Engineer: The target is Immunity protein 51 from Actinomycetes: MTIKLHDFDGEHSLTLDVGGLAADAAVVDAEHEPNGYFWEGLVRFAWPDIAERLDFDSEAGMFCAVGSPSDLALLKTAVESVITSPEAVRDIIARAETSGFEFDD

The starting nanobody, numbered sequentially along its chain, is: QVQLVETGGGLVQPGGSLRLSCAASGFKISKSGVGWARQVPGKGLEWVSRIYSNGRTEYQDSVKGRFTISRDNAKSTVYLQMNSLKPEDTAVYYCAKRLYTPDTVKDLWGQGTQVTVSS

In silico complex, binder last:
């Protein structure tokens, strides 16, 4: 599974194992790195209400969000919808760049 | 390769101050939670303070108001300013980061730096 939910010492987190995703080609075509920082940026732009309730702990090789199980379940659905859709990712990147949003990839 | 290197420990009198430094490499400290834990003699390892990616901070109750965690993103360094030190603060202090792998979650820490508060 590329997306996993964790409970470690009472801290709940969601991870996305980056690399090898269907949407990676769209990210690379837009001249971004499809790393954990990119996906964190995409989530912050596309789902700001969910992201606002989370903490992020991402690295280049791993996207990571920390929060309540219910918020992480919502995030999981959102992330699944985009990592399987290069077209959705292209649209989000285009909108983010038009708005002046900067990815930290 | 994630690495954490602690410096700044030493011997200090009660009421004194020290600043610990944690040089971090292999990740962006602005994008990750980093904290301090300590190993008190004869007791287990306990969290002391944490700074989150968004800059929020947390402190163990016993150090709140005396210790301040901060970071310099440009230098990839996290600090722990320790004021009004007490003998019970004597410990090995570790900089710590939670690591996420495809299979597990674990804490990584460096070699530690000794803080001794004694007359």
């Amino acid at each position: 599974m590329t997306i996993k939910l964790h409970d470690f010492d009472g801290e709940h987190s969601l991870t996305l194992d980056v690399g090898g995703l269907a949407a990676d080609a769209a990210v690379v075509d837009a001249e971004h790195e499809p790393n954990g920082y990119f996906w964190e940026g995409l989530v912050r732009f596309a789902w700001p209400d969910i992201a606002e309730r989370l903490d992020f702990d991402s690295e280049a090789g791993m996207f990571c969000a920390v929060g309540s199980p219910s918020d992480l379940a919502l995030l999981k659905t959102a992330v699944e919808s985009v990592i399987t859709s290069p077209e959705a990712v292209r649209d989000i990147i285009a909108r983010a760049e038009t708005s002046g949003f900067e990815f930290d990839d | 390769q994630v690495q954490l290197v602690e410096t700044g420990g030493g011997l200090v009198q009660p009421g004194g101050s020290l600043r610990l430094s944690c040089a971090a490499s292999g990740f962006k400290i602005s994008k990750s939670g980093v904290g301090w834990a300590r190993q008190v003699p004869g007791k287990g390892l306990e969290w002391v303070s944490r700074i989150y990616s968004n800059g929020r901070t947390e402190y163990q109750d016993s150090v709140k108001g005396r210790f301040t965690i901060s970071r310099d993103n440009a230098k990839s360094t996290v600090y722990l300013q320790m004021n009004s030190l007490k003998p019970e603060d004597t410990a090995v202090y570790y900089c710590a980061k939670r690591l996420y792998t495809p299979d597990t979650v674990k804490d990584l820490w460096g070699q530690g730096t000794q803080v001794t508060v004694s007359s």

Analyst: Every structure and effect described here comes from a computed prediction of the complex, not from measurement.

Engineer: Is Ser53Ile, in the binder's CDR2, predicted to help or hurt?

Analyst: It hurts badly. Ser53 hydrogen-bonds to the backbone of target Phe56, and with isoleucine the binder has no reliable placement. The site probably needs a small polar group that can approach the target's main chain. The starting design remains our template.

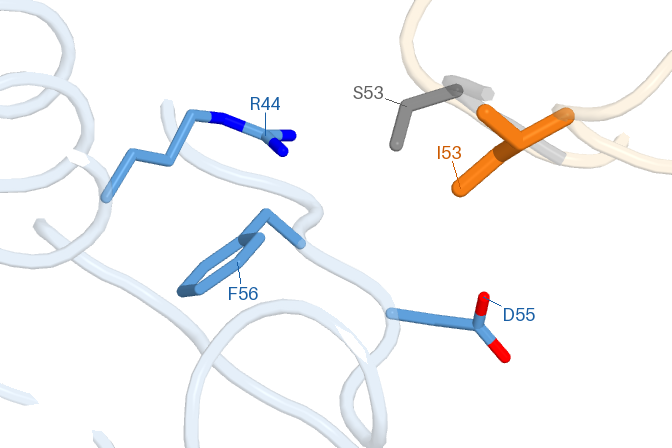
Ser53Ile is shown with the old side chain in gray, the new one in orange, and target Arg44, Asp55 and Phe56 in blue. The close-ups each come from a single predicted structure, whose polar contacts are dashed; only those that persist from model to model count as bonds in the text.

Engineer: Does Thr101Asn, in CDR3, leave binding intact?

Analyst: No, it severely impairs predicted binding, and the docking becomes uncertain. Thr101 only grazes target Met62, so its contacts don't explain the loss. Its branched side chain may help shape the loop.

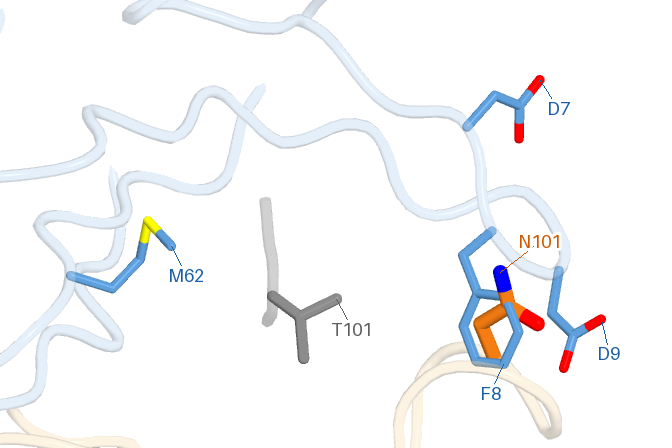
Thr101Asn is laid onto the template's pose, near target Phe8 and Met62.

Engineer: Does Arg98Leu, also in CDR3, raise, lower or preserve binding?

Analyst: It lowers predicted binding sharply. Arg98 rests against target Phe8 and forms a salt bridge with target Glu11, while the leucine candidate finds no convincing fit. Leucine offers hydrophobic surface but no charge, which suggests that packing alone is insufficient here.

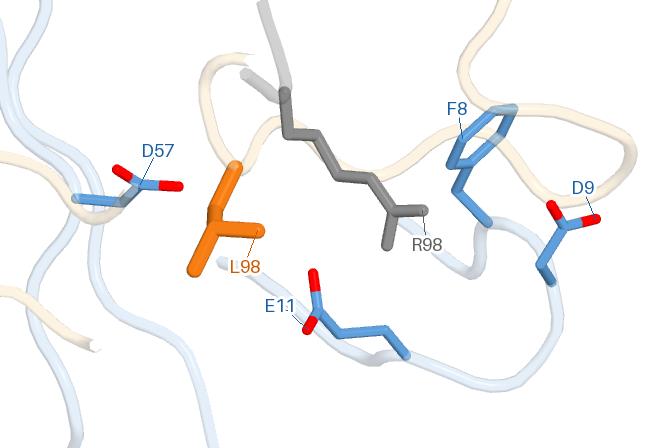
Arg98Leu is overlaid on the template's pose, beside target Phe8 and Glu11.

Engineer: Would Asp107Tyr, at the end of CDR3, bind less well than the template?

Analyst: Yes, far less well in the prediction. Asp107 lies against target Phe8, close to the like charge of target Asp9. An aromatic ring could in principle remove that repulsion and stack on the phenylalanine, but no dependable complex emerges.

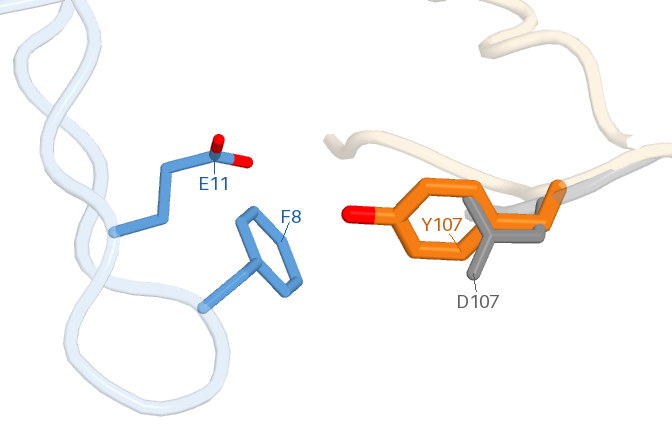
Asp107Tyr is shown with target Phe8 and Glu11.

Engineer: How does binding shift, if at all, with Pro102Trp in CDR3?

Analyst: It is predicted to shift downward. Pro102 contacts target Met62, and its backbone hydrogen-bonds to target Lys4. Tryptophan instead lies against target Met1, Thr2 and Asp17. Target Asp57 also loses its salt bridge with binder Arg50 and its hydrogen bond with binder Tyr100, so the large ring may displace more than its own loop.

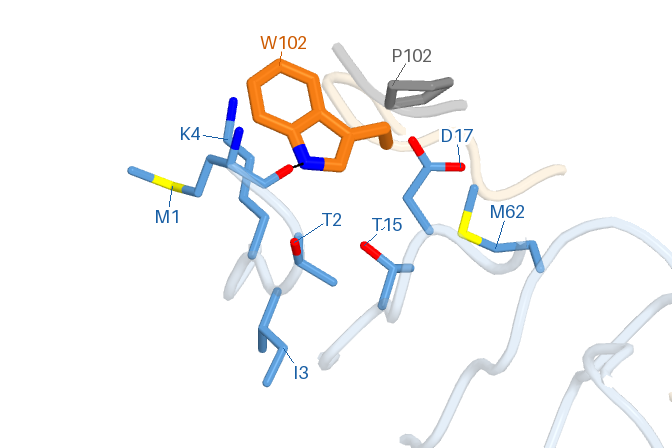
Pro102Trp is shown among target Met1, Thr2, Lys4, Asp17 and Met62.

Engineer: Does Lys28Val, in CDR1, help or hurt?

Analyst: It hurts predicted binding. Lys28 lies along target Tyr37 and hydrogen-bonds to the backbone of target Asp104. Valine, shorter and nonpolar, loses that bond and hardly reaches the ring. Binder Tyr100 and Pro102 gain some packing, but Tyr100 loses its hydrogen bond to target Asp57.

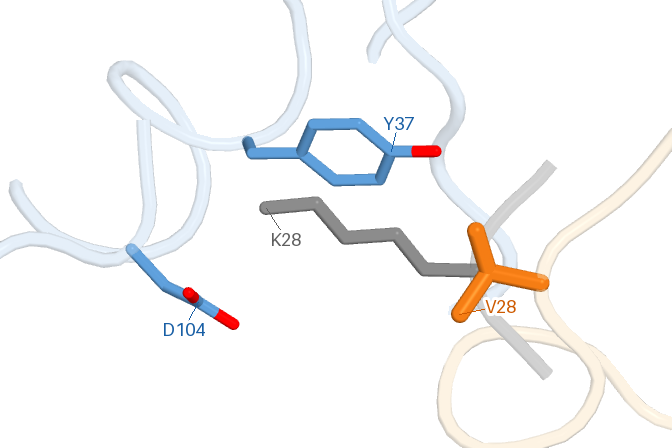
Lys28Val is shown beside target Tyr37 and Asp104.

Engineer: Is binding left intact by Val105Phe in CDR3?

Analyst: No, it is predicted to suffer greatly. Val105 sits against target His6 and Phe8 on a strand, and with phenylalanine the binding arrangement is unresolved. Both side chains are hydrophobic, so size or shape is the likely problem.

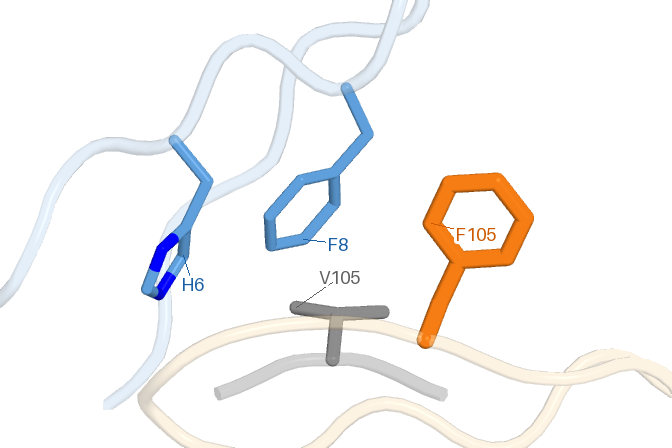
Val105Phe is shown with target His6 and Phe8.

Engineer: Does Ser32Asn, in CDR1, raise, lower or preserve binding?

Analyst: It roughly preserves predicted binding. Asparagine keeps serine's hydrogen bond to target Asp57 and adds bonds to the backbone of target Asp57 and Ser58. However, binder Lys28 loses its packing against target Tyr37, and binder Lys31 its salt bridge with target Glu40. The gains and losses may cancel, and the template keeps serine.

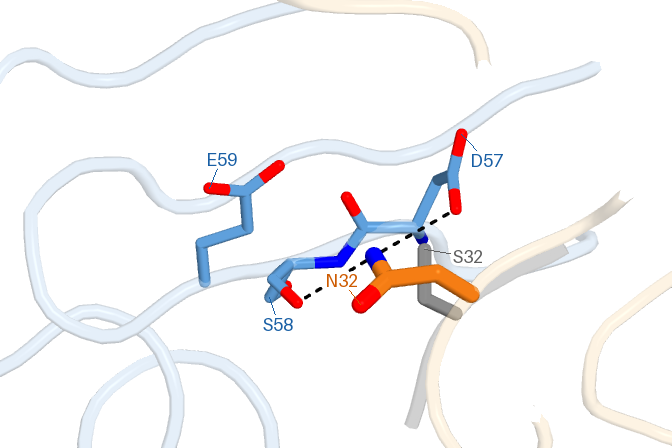
Ser32Asn is shown beside target Asp57, Ser58 and Glu59.

Engineer: Would the Asp107Lys candidate bind less well than the template?

Analyst: Yes, it is expected to bind far less well, and its position on the target is uncertain. Lysine could in principle attract target Asp9, yet it fares as tyrosine does. Perhaps aspartate supports the conformation of CDR3, and that outweighs a nearby like charge.

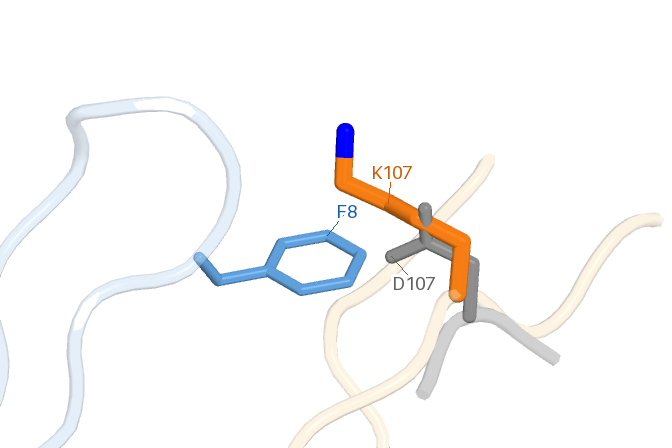
Asp107Lys is shown next to target Phe8.

Engineer: Can you tell me whether binding shifts with Tyr100Phe in CDR3?

Analyst: Predicted binding shifts steeply downward. Tyr100 packs against target Thr15, Asp57 and Cys64 and hydrogen-bonds to target Glu11 and Asp57. Phenylalanine lacks only the hydroxyl, yet gives no trustworthy docking, which suggests that this group anchors the ring among the acidic residues.

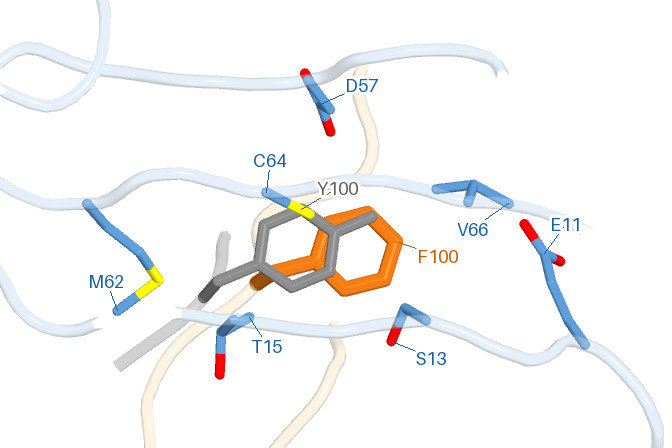
Tyr100Phe is shown among target Glu11, Thr15, Asp57 and Cys64.

Engineer: Does Phe27Trp, in CDR1, help or hurt?

Analyst: It hurts predicted binding greatly, although neither residue makes steady contact with the target. Binder Tyr100 trades packing against target Thr15 for Ser13 and Val66 and loses its hydrogen bond to target Asp57, while binder Thr101 gains a backbone bond to target His6. The larger ring may act indirectly, by altering how the binder's loops sit.

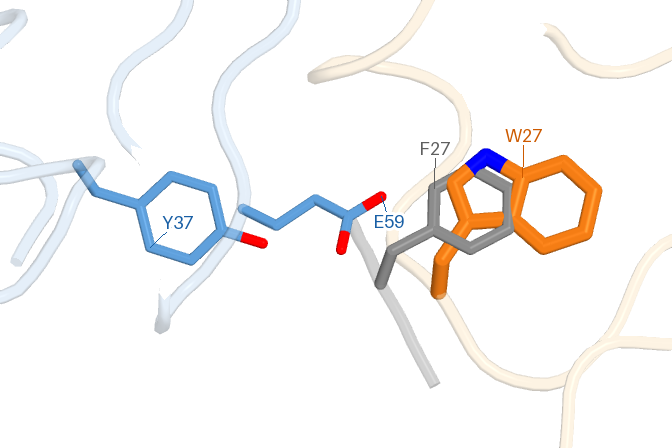
Phe27Trp is shown with target Tyr37 and Glu59.

Engineer: Does Gly33Arg, in CDR1, leave binding intact?

Analyst: Yes, and it improves predicted binding, so this candidate becomes the template. Arginine keeps glycine's backbone hydrogen bond to target Asp57 and adds a salt bridge with target Glu11. Binder Arg50 gives up its bridges to both acids, and binder Ser32 its hydrogen bond to target Asp57. Position 33 may be the better place from which to supply positive charge to this patch.

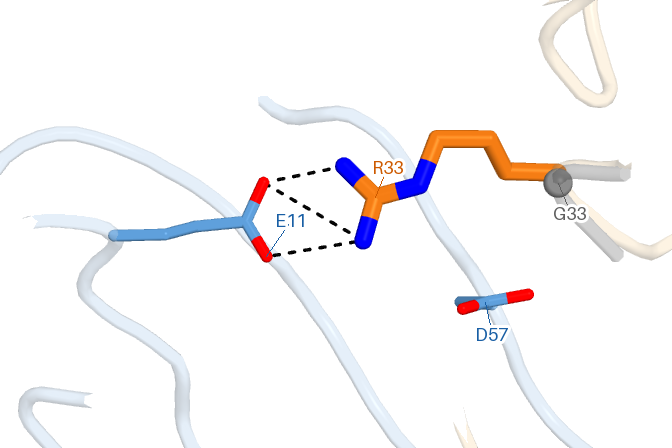
Gly33Arg is shown beside target Glu11 and Asp57.

Engineer: On that template, does Arg33Tyr raise, lower or preserve binding?

Analyst: It lowers computed binding. Tyrosine retains the backbone bond and lies against target Glu11, Asp55, Asp57 and Val66, but cannot form the salt bridge. Charge appears to matter more here than filling space, and arginine stays.

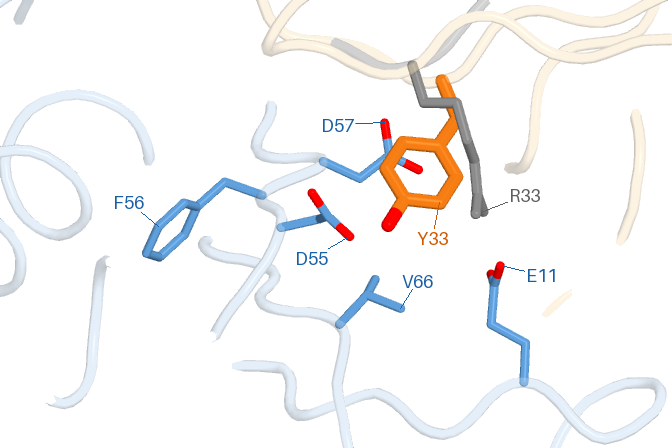
Arg33Tyr is shown among target Glu11, Asp55, Asp57 and Val66.

Engineer: Would Lys97Gly, in CDR3, bind less well than the template?

Analyst: Yes, far less well by prediction, with no settled binding mode. Lys97 forms salt bridges with target Asp57 and Glu59 and rests against the latter. Glycine removes the partner of both acids and may also loosen the base of CDR3.

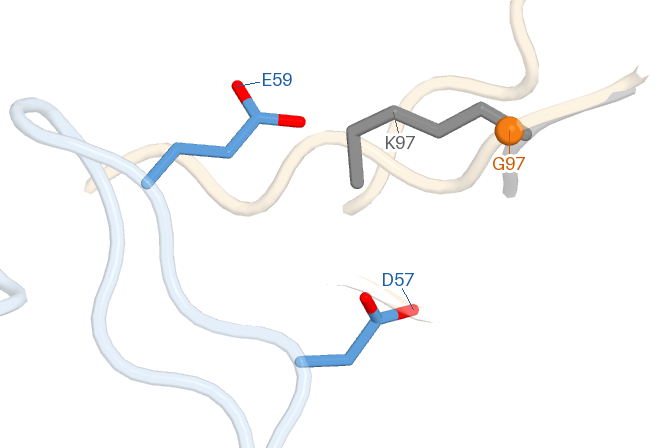
Lys97Gly is laid onto the template's pose, beside target Asp57 and Glu59.

Engineer: How does binding shift, if at all, with Tyr52Lys in CDR2?

Analyst: Predicted binding hardly shifts, and the template keeps tyrosine. Either side chain packs against target Asp55. That acid switches its salt bridge from binder Arg56 to binder Arg33, while the new lysine forms none, which may be why the extra charge brings no gain.

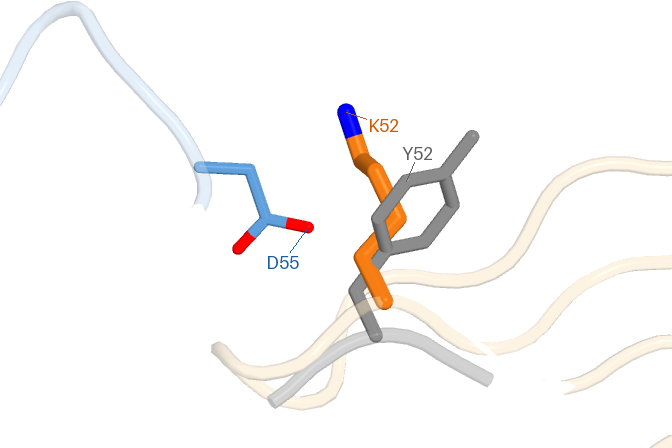
Tyr52Lys is shown next to target Asp55.

Engineer: Does Ser32Ala, in CDR1, help or hurt?

Analyst: It helps predicted binding and joins Arg33 in the template. With that arginine present, Ser32 only brushes target Asp57 and Ser58, and alanine just brushes Asp57, so the contacts don't explain the gain. Shedding a hydroxyl that no longer bonds to the target may make the residue easier to bury.

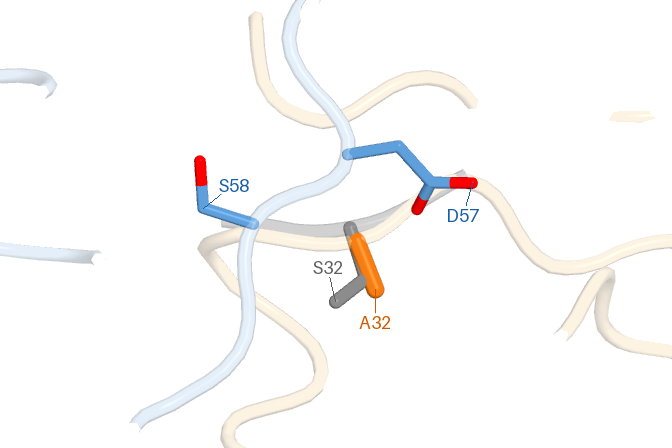
Ser32Ala is shown beside target Asp57 and Ser58.

Engineer: Does Tyr52Leu leave binding intact?

Analyst: Yes, predicted binding is essentially untouched, and the template stays as it is. Leucine makes only faint contact with target Asp55, where tyrosine packs against it. As with lysine, binder Arg33 takes over the salt bridge to that acid from binder Arg56, so neighbours seem able to compensate.

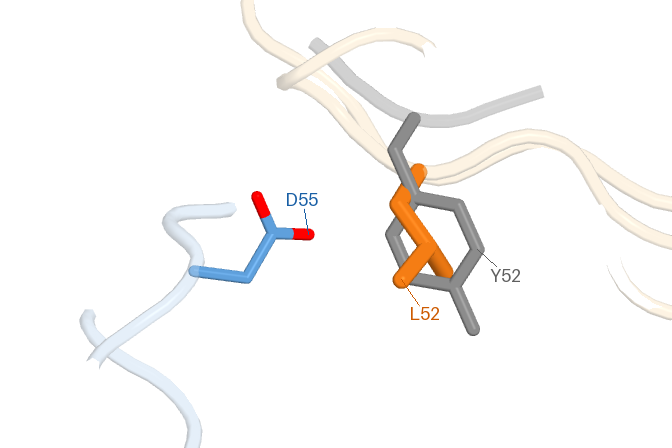
Tyr52Leu is shown with target Asp55.

Engineer: Does Arg98Asn, in CDR3, raise, lower or preserve binding?

Analyst: It lowers predicted binding drastically, leaving no credible placement. Asparagine is polar, but lacks arginine's charge for target Glu11 and its length for lying against target Phe8. Together with the leucine result, this suggests a need for a long, positive side chain, even when binder Arg33 also pairs with that acid.

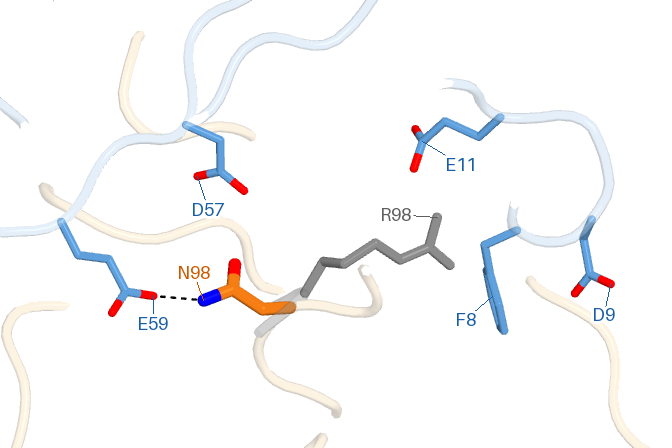
Arg98Asn is shown near target Phe8, Asp9 and Glu11.

Engineer: Would Tyr100Gly, in CDR3, bind less well than the template?

Analyst: Yes, it is modelled as binding far less well. The packing against target Thr15, Asp57 and Cys64 disappears with the hydrogen bond to Asp57, and glycine only skims target Glu59 and Met62. Binder Arg98 leaves target Phe8 and replaces binder Lys97 as a partner of target Asp57, so the tyrosine probably helps organize its neighbours too.

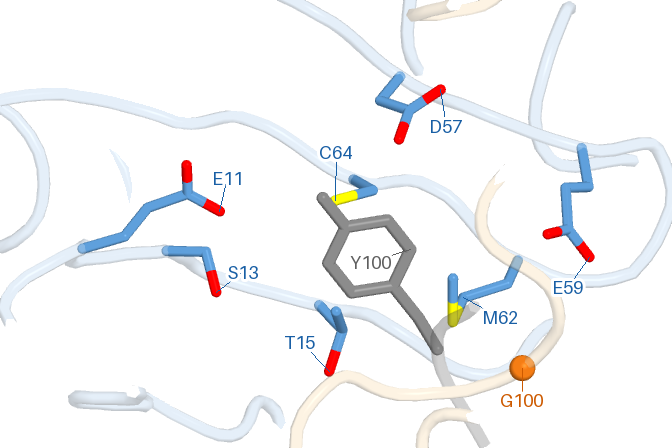
Tyr100Gly is shown among target Thr15, Asp57, Glu59, Met62 and Cys64.

Engineer: Which design is best overall?

Analyst: The Ser32Ala/Gly33Arg design, which has a confidently modelled interface and is predicted to bind far better than the start: QVQLVETGGGLVQPGGSLRLSCAASGFKISKARVGWARQVPGKGLEWVSRIYSNGRTEYQDSVKGRFTISRDNAKSTVYLQMNSLKPEDTAVYYCAKRLYTPDTVKDLWGQGTQVTVSS

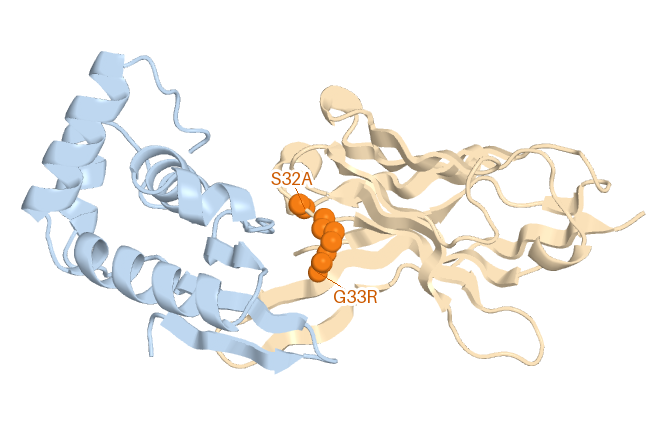
The whole final complex is shown with the target in pale blue, the binder in pale orange, and the Ser32Ala/Gly33Arg side chains as orange spheres.

Engineer: What does this target want from a binder?

Analyst: The predictions favor well-placed positive side chains facing its acidic surface: binder Arg33 and Arg98 at target Glu11, and binder Lys97 at target Asp57 and Glu59. Binder Lys31, Arg56 and Asp103 form further salt bridges, though no candidate tests them.

They also favor a binder with tyrosine at 100, for both ring and hydroxyl, a small hydrogen-bonding residue at 53, lysine's reach at 28, a compact hydrophobic residue at 105, and alanine at 32 alongside Arg33. Position 52 tolerates both lysine and leucine.

They argue against removing the positive charge at binder positions 33, 97 or 98, adding bulky rings at 27, 102 or 105, and treating binder Thr101 or Asp107 as free to change just because their contacts look slight or unfavorable.